Biochemist: The target is a DNA methylase adenine-specific domain-containing protein from Enterobacterales: MNDIQKLSKLITEIKNPSSPSNATNLIKGIELFTGFCLYLVCDGLAKKDFLFKITSEIFDGNIIKNMSKNEVVKYTKAAEAAFLYMDIIKQEEAFTDVLSELFEDLYLTGKNGDGLGQFLTPMDISSLTASLQATSGQSGTFYEECCGAGSMTLARLRERCRREGHYLEQAVQMNDIDPLMVKMAIVQIMAPVAFKDVDIKSVKIFNGNALLNNLKKSFSYTSYHNKKQKV

The starting nanobody, numbered sequentially, is: QVQLVESGGGLVQAGGSLRLSCAASGFTGNVWRMEWYRQAPGKEREGVAIIWNFGHGTRYADSVKGRFTISRDNAKNTVYLQMNSLKPEDTAVYYCNVLGLSSDGYFREYWGQGTQVTVSA

Co-folded model of the target and the binder:
């Protein structure tokens, strides 16, 4: 079983003992998995002394508060999945779109299993891949509206790393109306920065819709890497 | 305004025990990760123990395993280090390190001022 299949299996094993439907468990499992991935990314950035801001609406510091011992098992499985995701990121080429592969595997599992395919509807898949229509807004900045997991931006960053090396003078701006997609975009763009030898000039990720002028900045990062000072 | 208040250091005979505390304030919600570091004279600062804000997430340096126990009280946003069977080699300044989301929106590490632990032979 490859690492994507292992990751998919771990996420589907995040079970609620109260026996809710399999679709409900999968949605909650994906949310918990994504939340732990975000914690690990923020931890990794902080360990590098990289300065960033994140809103409390996106970073829920209370998700673990008041856990019973029975709930610990569920959260332990989500944390295990998040660590596997980071291991995949560390092993793969910088800015590999791991979440798109994961969701394709979860969709295929749903078509072969009971009810899971209906959780990942065509609209959910379309939302996750909507970045295929992303446009470059201005010279020198990658813009991606309705970003989903950030697939278009990831592909552009990956290609630039191949041509230019590890430290990119690249600004990135992304937005999505779905807070879960905002979290996934933060994770996918910033996990390589946290855990691999790569960096980018700046990242701003918003919750909202630019056409409705209701963007709320959820995450911001600026590279202040001072290489050795000669003084 | 983030504040870390360390306490519990002091002088103790070898084989004795001490309990360090670090109270954290100025964070939104509970902090994500709390650590103890130590630095002996003439040596580099080294990690001693880590506790995360999830499940049973703790880790220890090999030199203190079985003797030191890290714990946290989320209601008080406070981390503790119970140090048993102390040795002269444990003599150092012990620093609290806390990672969390501050009320001004930054997610970063903060350091305490340190508390001296001295273990006499």
């Amino acid at each position: 079983m490859n690492d994507i299949q292992k990751l998919s299996k771990l996420i589907t094993e995040i079970k609620n003992p109260s026996s809710p439907s399999n679709a409900t468990n999968l949605i909650k499992g994906i949310e918990l998995f994504t939340g732990f991935c975000l914690y690990l990314v923020c931890d990794g950035l902080a360990k590098k002394d990289f300065l960033f801001k994140i809103t409390s609406e996106i970073f829920d510091g209370n998700i673990i508060k008041n856990m019973s011992k029975n709930e610990v098992v569920k959260y332990t499985k989500a944390a295990e999945a998040a660590f596997l995701y980071m291991d995949i990121i560390k092993q793969e080429e910088a800015f590999t779109d791991v979440l798109s592969e994961l969701f394709e595997d979860l969709y295929l599992t749903g078509k072969n299993g009971d009810g899971l395919g209906q959780f990942l509807t065509p609209m959910d898949i379309s939302s996750l891949t909507a970045s295929l229509q992303a446009t470059s807004g201005q010279s020198g900045t990658f813009y991606e509206e309705c970003c989903g997991a950030g697939s278009m931006t990831l592909a552009r960053l990956r290609e630039r790393c191949r041509r230019e090396g590890h430290y990119l003078e690249q600004a990135v701006q992304m937005n999505d109306i779905d807070p879960l997609m905002v979290k996934m975009a933060i994770v996918q763009i910033m996990a390589p920065v946290a855990f691999k030898d790569v960096d980018i000039k700046s990242v701003k990720i918003f919750n909202g819709n630019a056409l409705l002028n209701n963007l709320k900045k959820s995450f911001s990062y600026t590279s202040y890497h001072n290489k050795k000072q000669k003084v | 305004q983030v504040q870390l208040v360390e306490s519990g250091g002091g002088l103790v005979q070898a084989g004795g025990s001490l309990r360090l505390s670090c109270a954290a304030s100025g964070f939104t919600g509970n902090v994500w990760r709390m650590e103890w570091y130590r630095q002996a004279p003439g040596k580099e600062r080294e990690g001693v123990a880590i506790i995360w804000n999830f499940g049973h997430g703790t880790r220890y340096a090999d030199s203190v395993k079985g003797r030191f126990t890290i714990s946290r009280d989320n209601a008080k946003n406070t981390v503790y280090l119970q140090m048993n069977s102390l040795k002269p080699e444990d003599t150092a300044v012990y620093y609290c390190n806390v990672l969390g989301l501050s009320s001004d929106g930054y997610f970063r590490e903060y350091w305490g001022q340190g508390t001296q632990v001295t273990v006499s032979a």

All structures here are computed, so every effect on binding is a prediction rather than a measurement.

What happens with binder Ile50 to Glu, Trp52 to Phe and Arg108 to Glu?

Structural biologist: A predicted loss. In the starting binder, Trp52 hydrogen-bonds to target Asp43 and Arg108 rests against target Leu51, while Ile50 has no stable partner. Phenylalanine cannot make that hydrogen bond, but the variant has no reliable pose, and no substitution can be singled out.

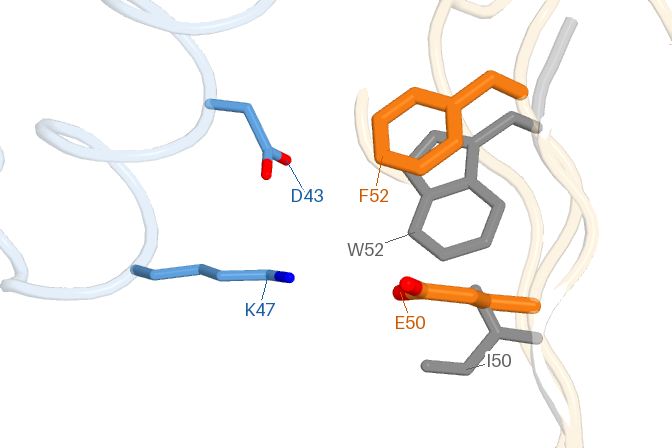
Trp52 to Phe and Ile50 to Glu near target Asp43 and Lys47, with old side chains gray, new ones orange and target residues blue. Dashes in these pictures mark polar contacts in a single prediction; the description keeps to bonds found in a majority of the models.

Biochemist: And Gly55 to Ala with Phe107 to Gln?

Structural biologist: That is expected to hurt, and its placement is uncertain. Binder Gly55 only grazes target Met67, but Phe107 in CDR3 sits against target Cys42, Phe52 and Phe59, a greasy patch that probably suits polar glutamine poorly.

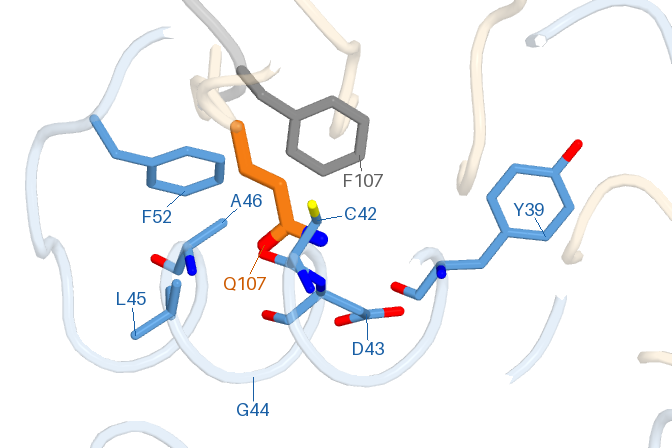
Phe107 to Gln, overlaid on the earlier pose, near target Cys42 and Phe52.

Biochemist: What about Asp104 to Gly and Gly105 to Trp?

Structural biologist: The variant is inferior by the score, with no dependable pose. Binder Asp104 brushes target Lys53, and Gly105 shares a backbone hydrogen bond with target Ile54. Bulky tryptophan may disturb that pairing.

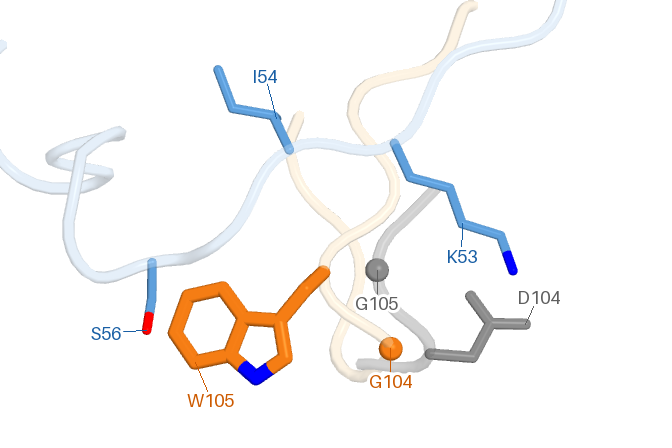
Gly105 to Trp and Asp104 to Gly near target Lys53 and Ile54.

Biochemist: How do Gly55 to Pro and Glu109 to Asn fare?

Structural biologist: They bring a predicted gain, making this variant the incumbent. In CDR2, proline packs against target Ile64 and Met67, where glycine offered little. Binder Asn109 turns glancing contacts into hydrogen bonds with target Asp49 and the Ala46 backbone, perhaps also easing repulsion between acids. Either substitution could offset the lost backbone bond to target Ile54.

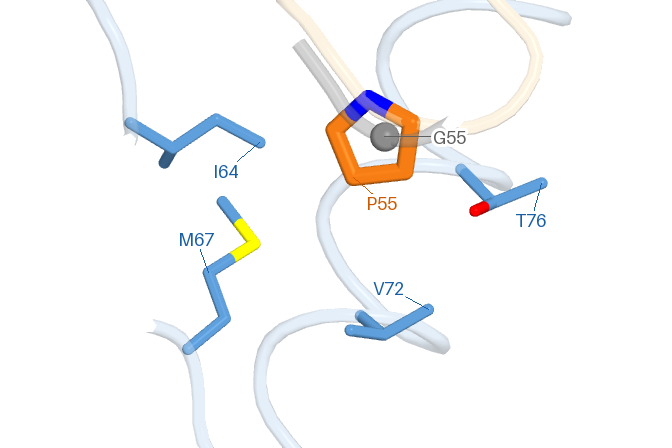
Gly55 to Pro near target Ile64 and Met67.

Biochemist: On that background, Asn53 to Arg, Pro55 to Arg and Gly105 to Ser?

Structural biologist: A large predicted loss, without a trustworthy pose. Binder Asn53 hydrogen-bonds to target Asn62 and the Gly61 backbone, and long, charged arginines may spoil both those bonds and the proline's packing. Binder Gly105 has no steady contact in this incumbent.

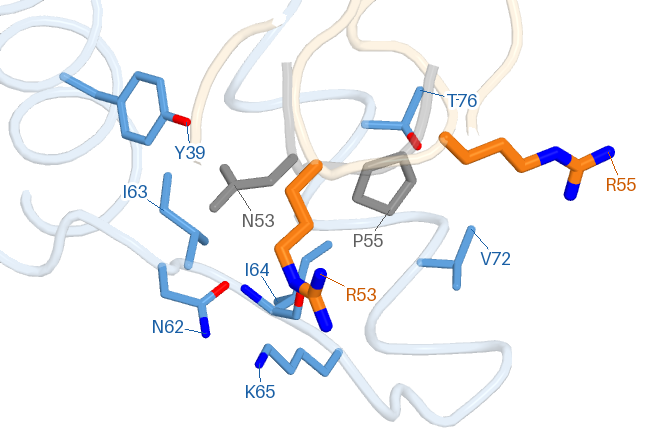
Asn53 to Arg and Pro55 to Arg, overlaid on the earlier pose, near target Asn62 and Ile64.

Biochemist: What of Pro55 to Val, Asp104 to Thr and Tyr106 to Arg?

Structural biologist: They are expected to hurt badly, and the complex cannot be modeled confidently. Binder Asp104 makes little contact, but Tyr106 lies across the target strand at Leu51, Phe52 and Lys53. Removing its ring and the proline plausibly weakens two patches at once.

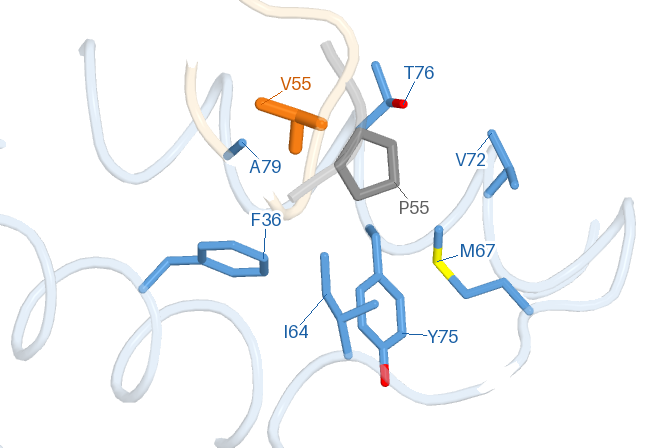
Pro55 to Val near target Ile64 and Met67.

Biochemist: And Pro55 to Leu alone?

Structural biologist: It is inferior by the score. Leucine meets target Phe36 instead of Ile64 and Met67, while binder Phe54 and His56 lose packing on a target helix. Hydrophobicity seems insufficient; proline's ring may also shape the loop.

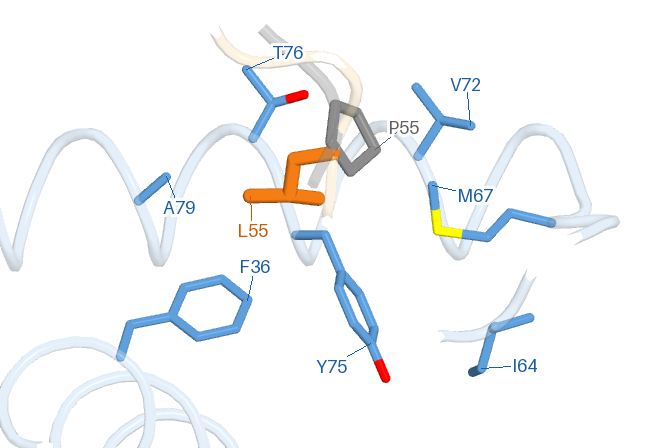
Pro55 to Leu near target Phe36, Ile64 and Met67.

Biochemist: What does Leu99 to Arg do?

Structural biologist: It gives a large predicted gain and a new incumbent. This CDR3 arginine keeps leucine's packing against target Asp43 and Ala46, reaches Lys47, and forms a salt bridge with Asp43. Charge pairing is a likely reason, though the pose also shifts: binder Leu101 gains target Ile54 and Ser56, while binder Trp52 loses its bond to Asp43.

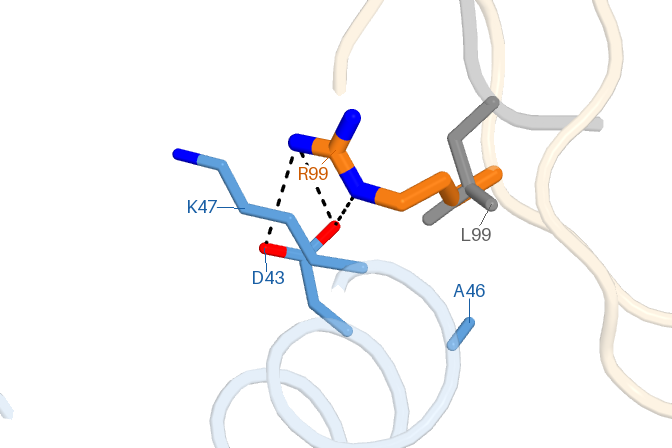
Leu99 to Arg near target Asp43, Ala46 and Lys47.

Biochemist: How about Pro55 to Gly, Arg99 to Leu and Asn109 to Ser?

Structural biologist: That is far inferior by the score, with no reliable placement. It removes the salt bridge and the proline lying against target Met67 and Val72, both probably more important than binder Asn109, which now only skims the target.

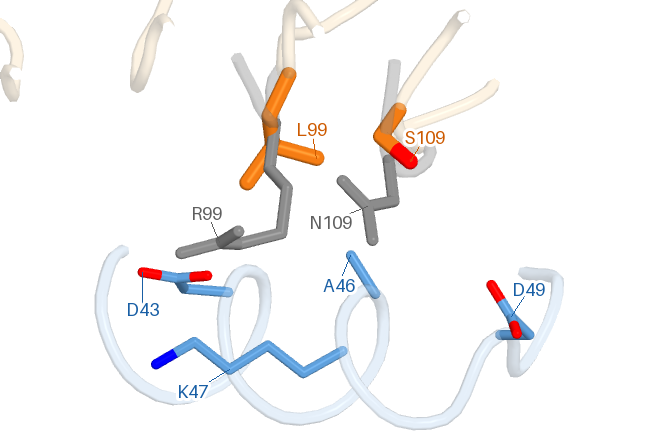
Arg99 to Leu and Asn109 to Ser near target Asp43 and Asp49.

Biochemist: And Gly105 to Val by itself?

Structural biologist: A large predicted loss. Valine keeps the backbone bond to target Ile54 and adds packing on Lys53, yet binder Trp32, Leu101 and Tyr106 each lose a contact. A branched side chain may distort a loop shape that glycine allows.

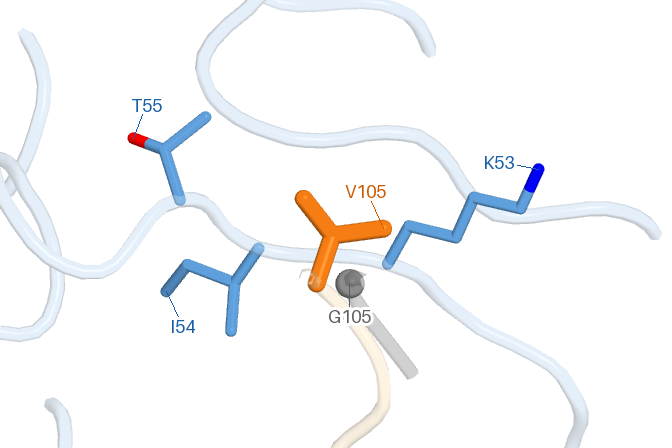
Gly105 to Val near target Lys53, Ile54 and Thr55.

Biochemist: What follows from Asn30 to Gly, Arg99 to Leu and Phe107 to Leu?

Structural biologist: Together they are expected to hurt greatly. The pose moves, the Arg99 salt bridge disappears, and binder Leu107 retains target Cys42 and Phe52 but misses Tyr39, Ala46 and Phe59, which the larger ring reaches. Binder position 30 makes only marginal contact either way.

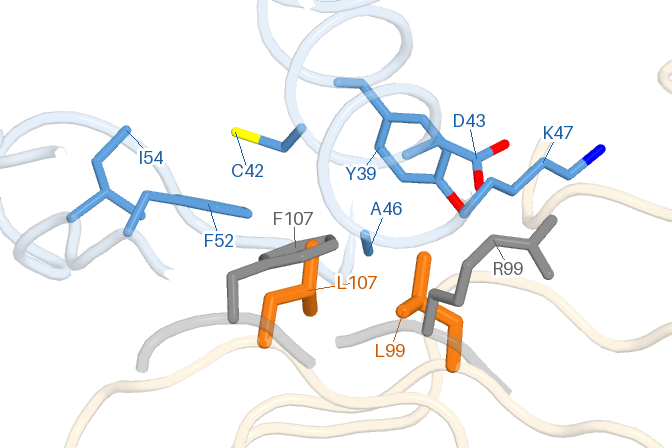
Phe107 to Leu and Arg99 to Leu near target Cys42, Asp43 and Phe52.

Biochemist: And Trp52 to Leu, Gly105 to Met and Asn109 to His?

Structural biologist: The result is a predicted loss. Binder Leu52 gives up tryptophan's packing on target Tyr39 and Phe83. Methionine keeps the backbone bond and adds target Lys53 and Thr55, and histidine hydrogen-bonds to target Asp49, but these apparently cannot compensate.

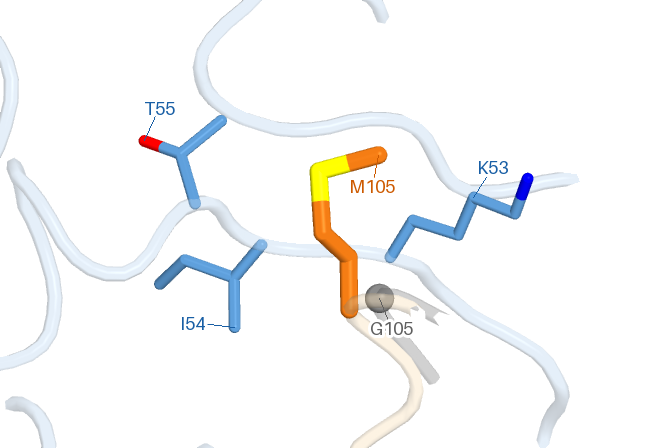
Gly105 to Met near target Lys53, Ile54 and Thr55.

Biochemist: What about Thr28 to Gly, Pro55 to His and Gly105 to Ser?

Structural biologist: By the score, this variant is far inferior. Binder position 28 loses its faint contacts, and histidine merely brushes target Met67 and Val72, where proline packs. Serine preserves the backbone bond, but neighboring Tyr106 loses target Phe52, so both CDR2 and CDR3 may suffer.

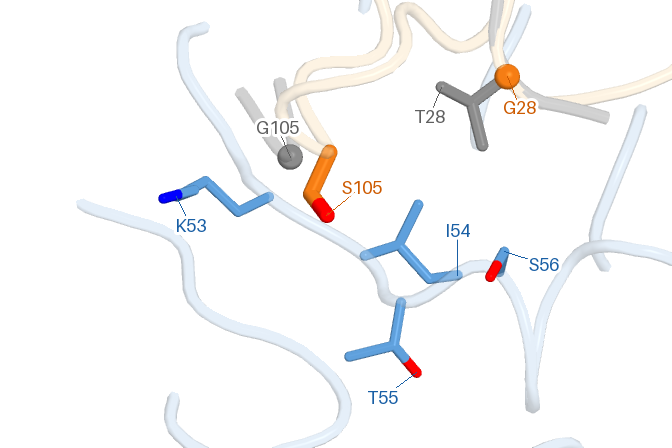
Gly105 to Ser and Thr28 to Gly with target Ile54 and Ser56.

Biochemist: How do Ile50 to Phe, Trp52 to Phe and Phe54 to Leu fare?

Structural biologist: They are expected to help, and this variant becomes the incumbent. Binder Phe52 keeps target Tyr39 and Phe83 and adds Phe36. Binder Leu54 keeps target Phe36 and adds Met67, Tyr75 and Thr76. Smaller side chains may fit this hydrophobic surface better, though binder position 50, still without steady contact, could contribute indirectly.

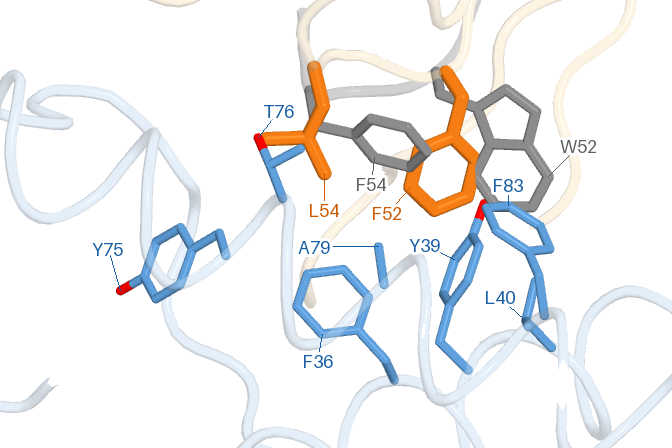
Phe54 to Leu and Trp52 to Phe near target Phe36, Tyr39 and Tyr75, with the old binder overlaid on the new pose.

Biochemist: From there, Gly29 to Lys and Arg99 to Phe?

Structural biologist: The predicted loss is large, and the pose uncertain. Phenylalanine cannot replace the salt bridge to target Asp43. Lysine may also crowd the spot where binder Gly29 grazes target Phe59, Gly61 and Ile63.

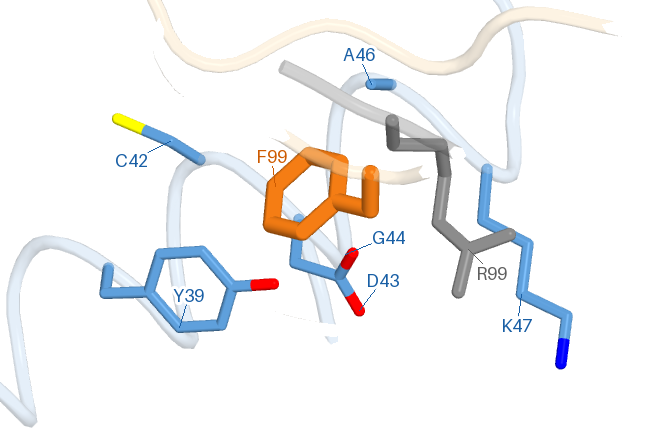
Arg99 to Phe, overlaid on the earlier pose, near target Asp43 and Lys47.

Biochemist: And Phe27 to Asp, Leu54 to Tyr and Phe107 to Leu?

Structural biologist: These are expected to hurt severely, leaving no credible pose. Binder Phe27 hardly meets target Ile63, but Leu54 and Phe107 both pack extensively. Enlarging one and shrinking the other may spoil their fit.

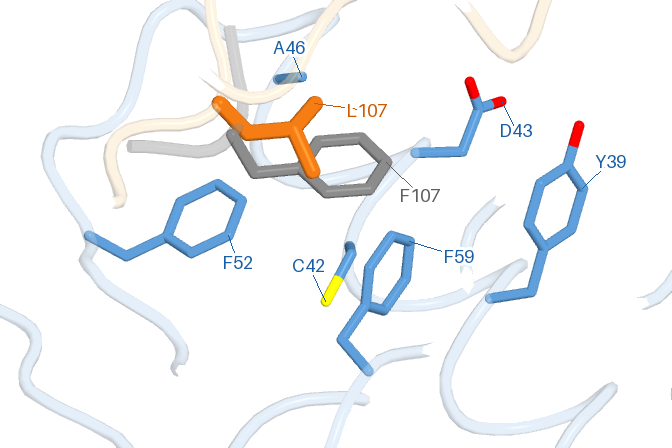
Phe107 to Leu near target Tyr39, Phe52 and Phe59.

Biochemist: What does Val31 to Arg do?

Structural biologist: It is inferior by the score. In CDR1, valine lightly touches target Tyr39, whereas arginine finds no stable partner. Neighboring Asn30 loses hydrogen bonds to the backbone of target Asn62 and Ile64, suggesting an indirect cost.

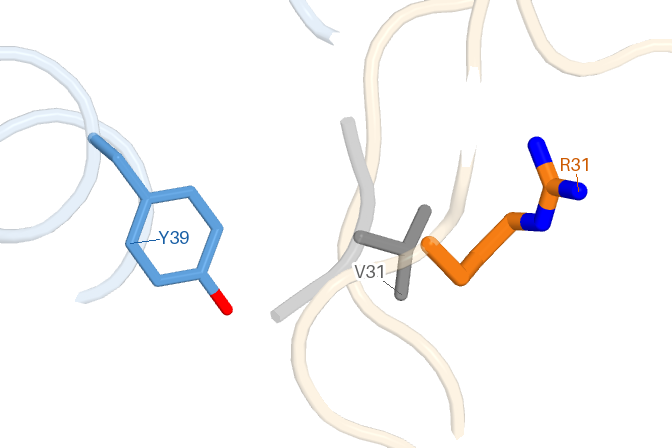
Val31 to Arg near target Tyr39.

Biochemist: Which design is best overall?

Structural biologist: The incumbent carrying Phe50, Phe52, Leu54, Pro55, Arg99 and Asn109. It has a confidently modeled interface and is far superior to the start by the score: QVQLVESGGGLVQAGGSLRLSCAASGFTGNVWRMEWYRQAPGKEREGVAFIFNLPHGTRYADSVKGRFTISRDNAKNTVYLQMNSLKPEDTAVYYCNVRGLSSDGYFRNYWGQGTQVTVSA

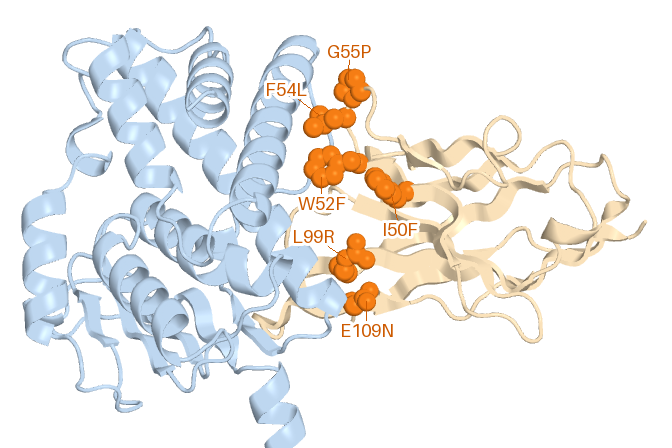
The final complex, with the target pale blue, the binder pale orange and substituted side chains as orange spheres.

Biochemist: So what does this target want from a binder?

Structural biologist: The predictions favor broad hydrophobic packing with a well-placed positive charge. In CDR3, that means Arg99 pairing with target Asp43, aromatic Tyr106 and Phe107 around target Phe52, nonpolar Leu101, and Gly105 bonding to the backbone of target Ile54. In CDR1 and CDR2, they favor Trp32, Phe52, Leu54 and Pro55 over the surface around target Phe36, Tyr39 and Met67, with binder Asn30 hydrogen-bonding to a target loop.

They disfavor valine at binder position 105, leucine at 55 and arginine at 31, each seen in isolation, and prefer arginine to leucine at 99. Replacing the rings at 106 or 107 also looks unfavorable, though that evidence comes only from combined substitutions.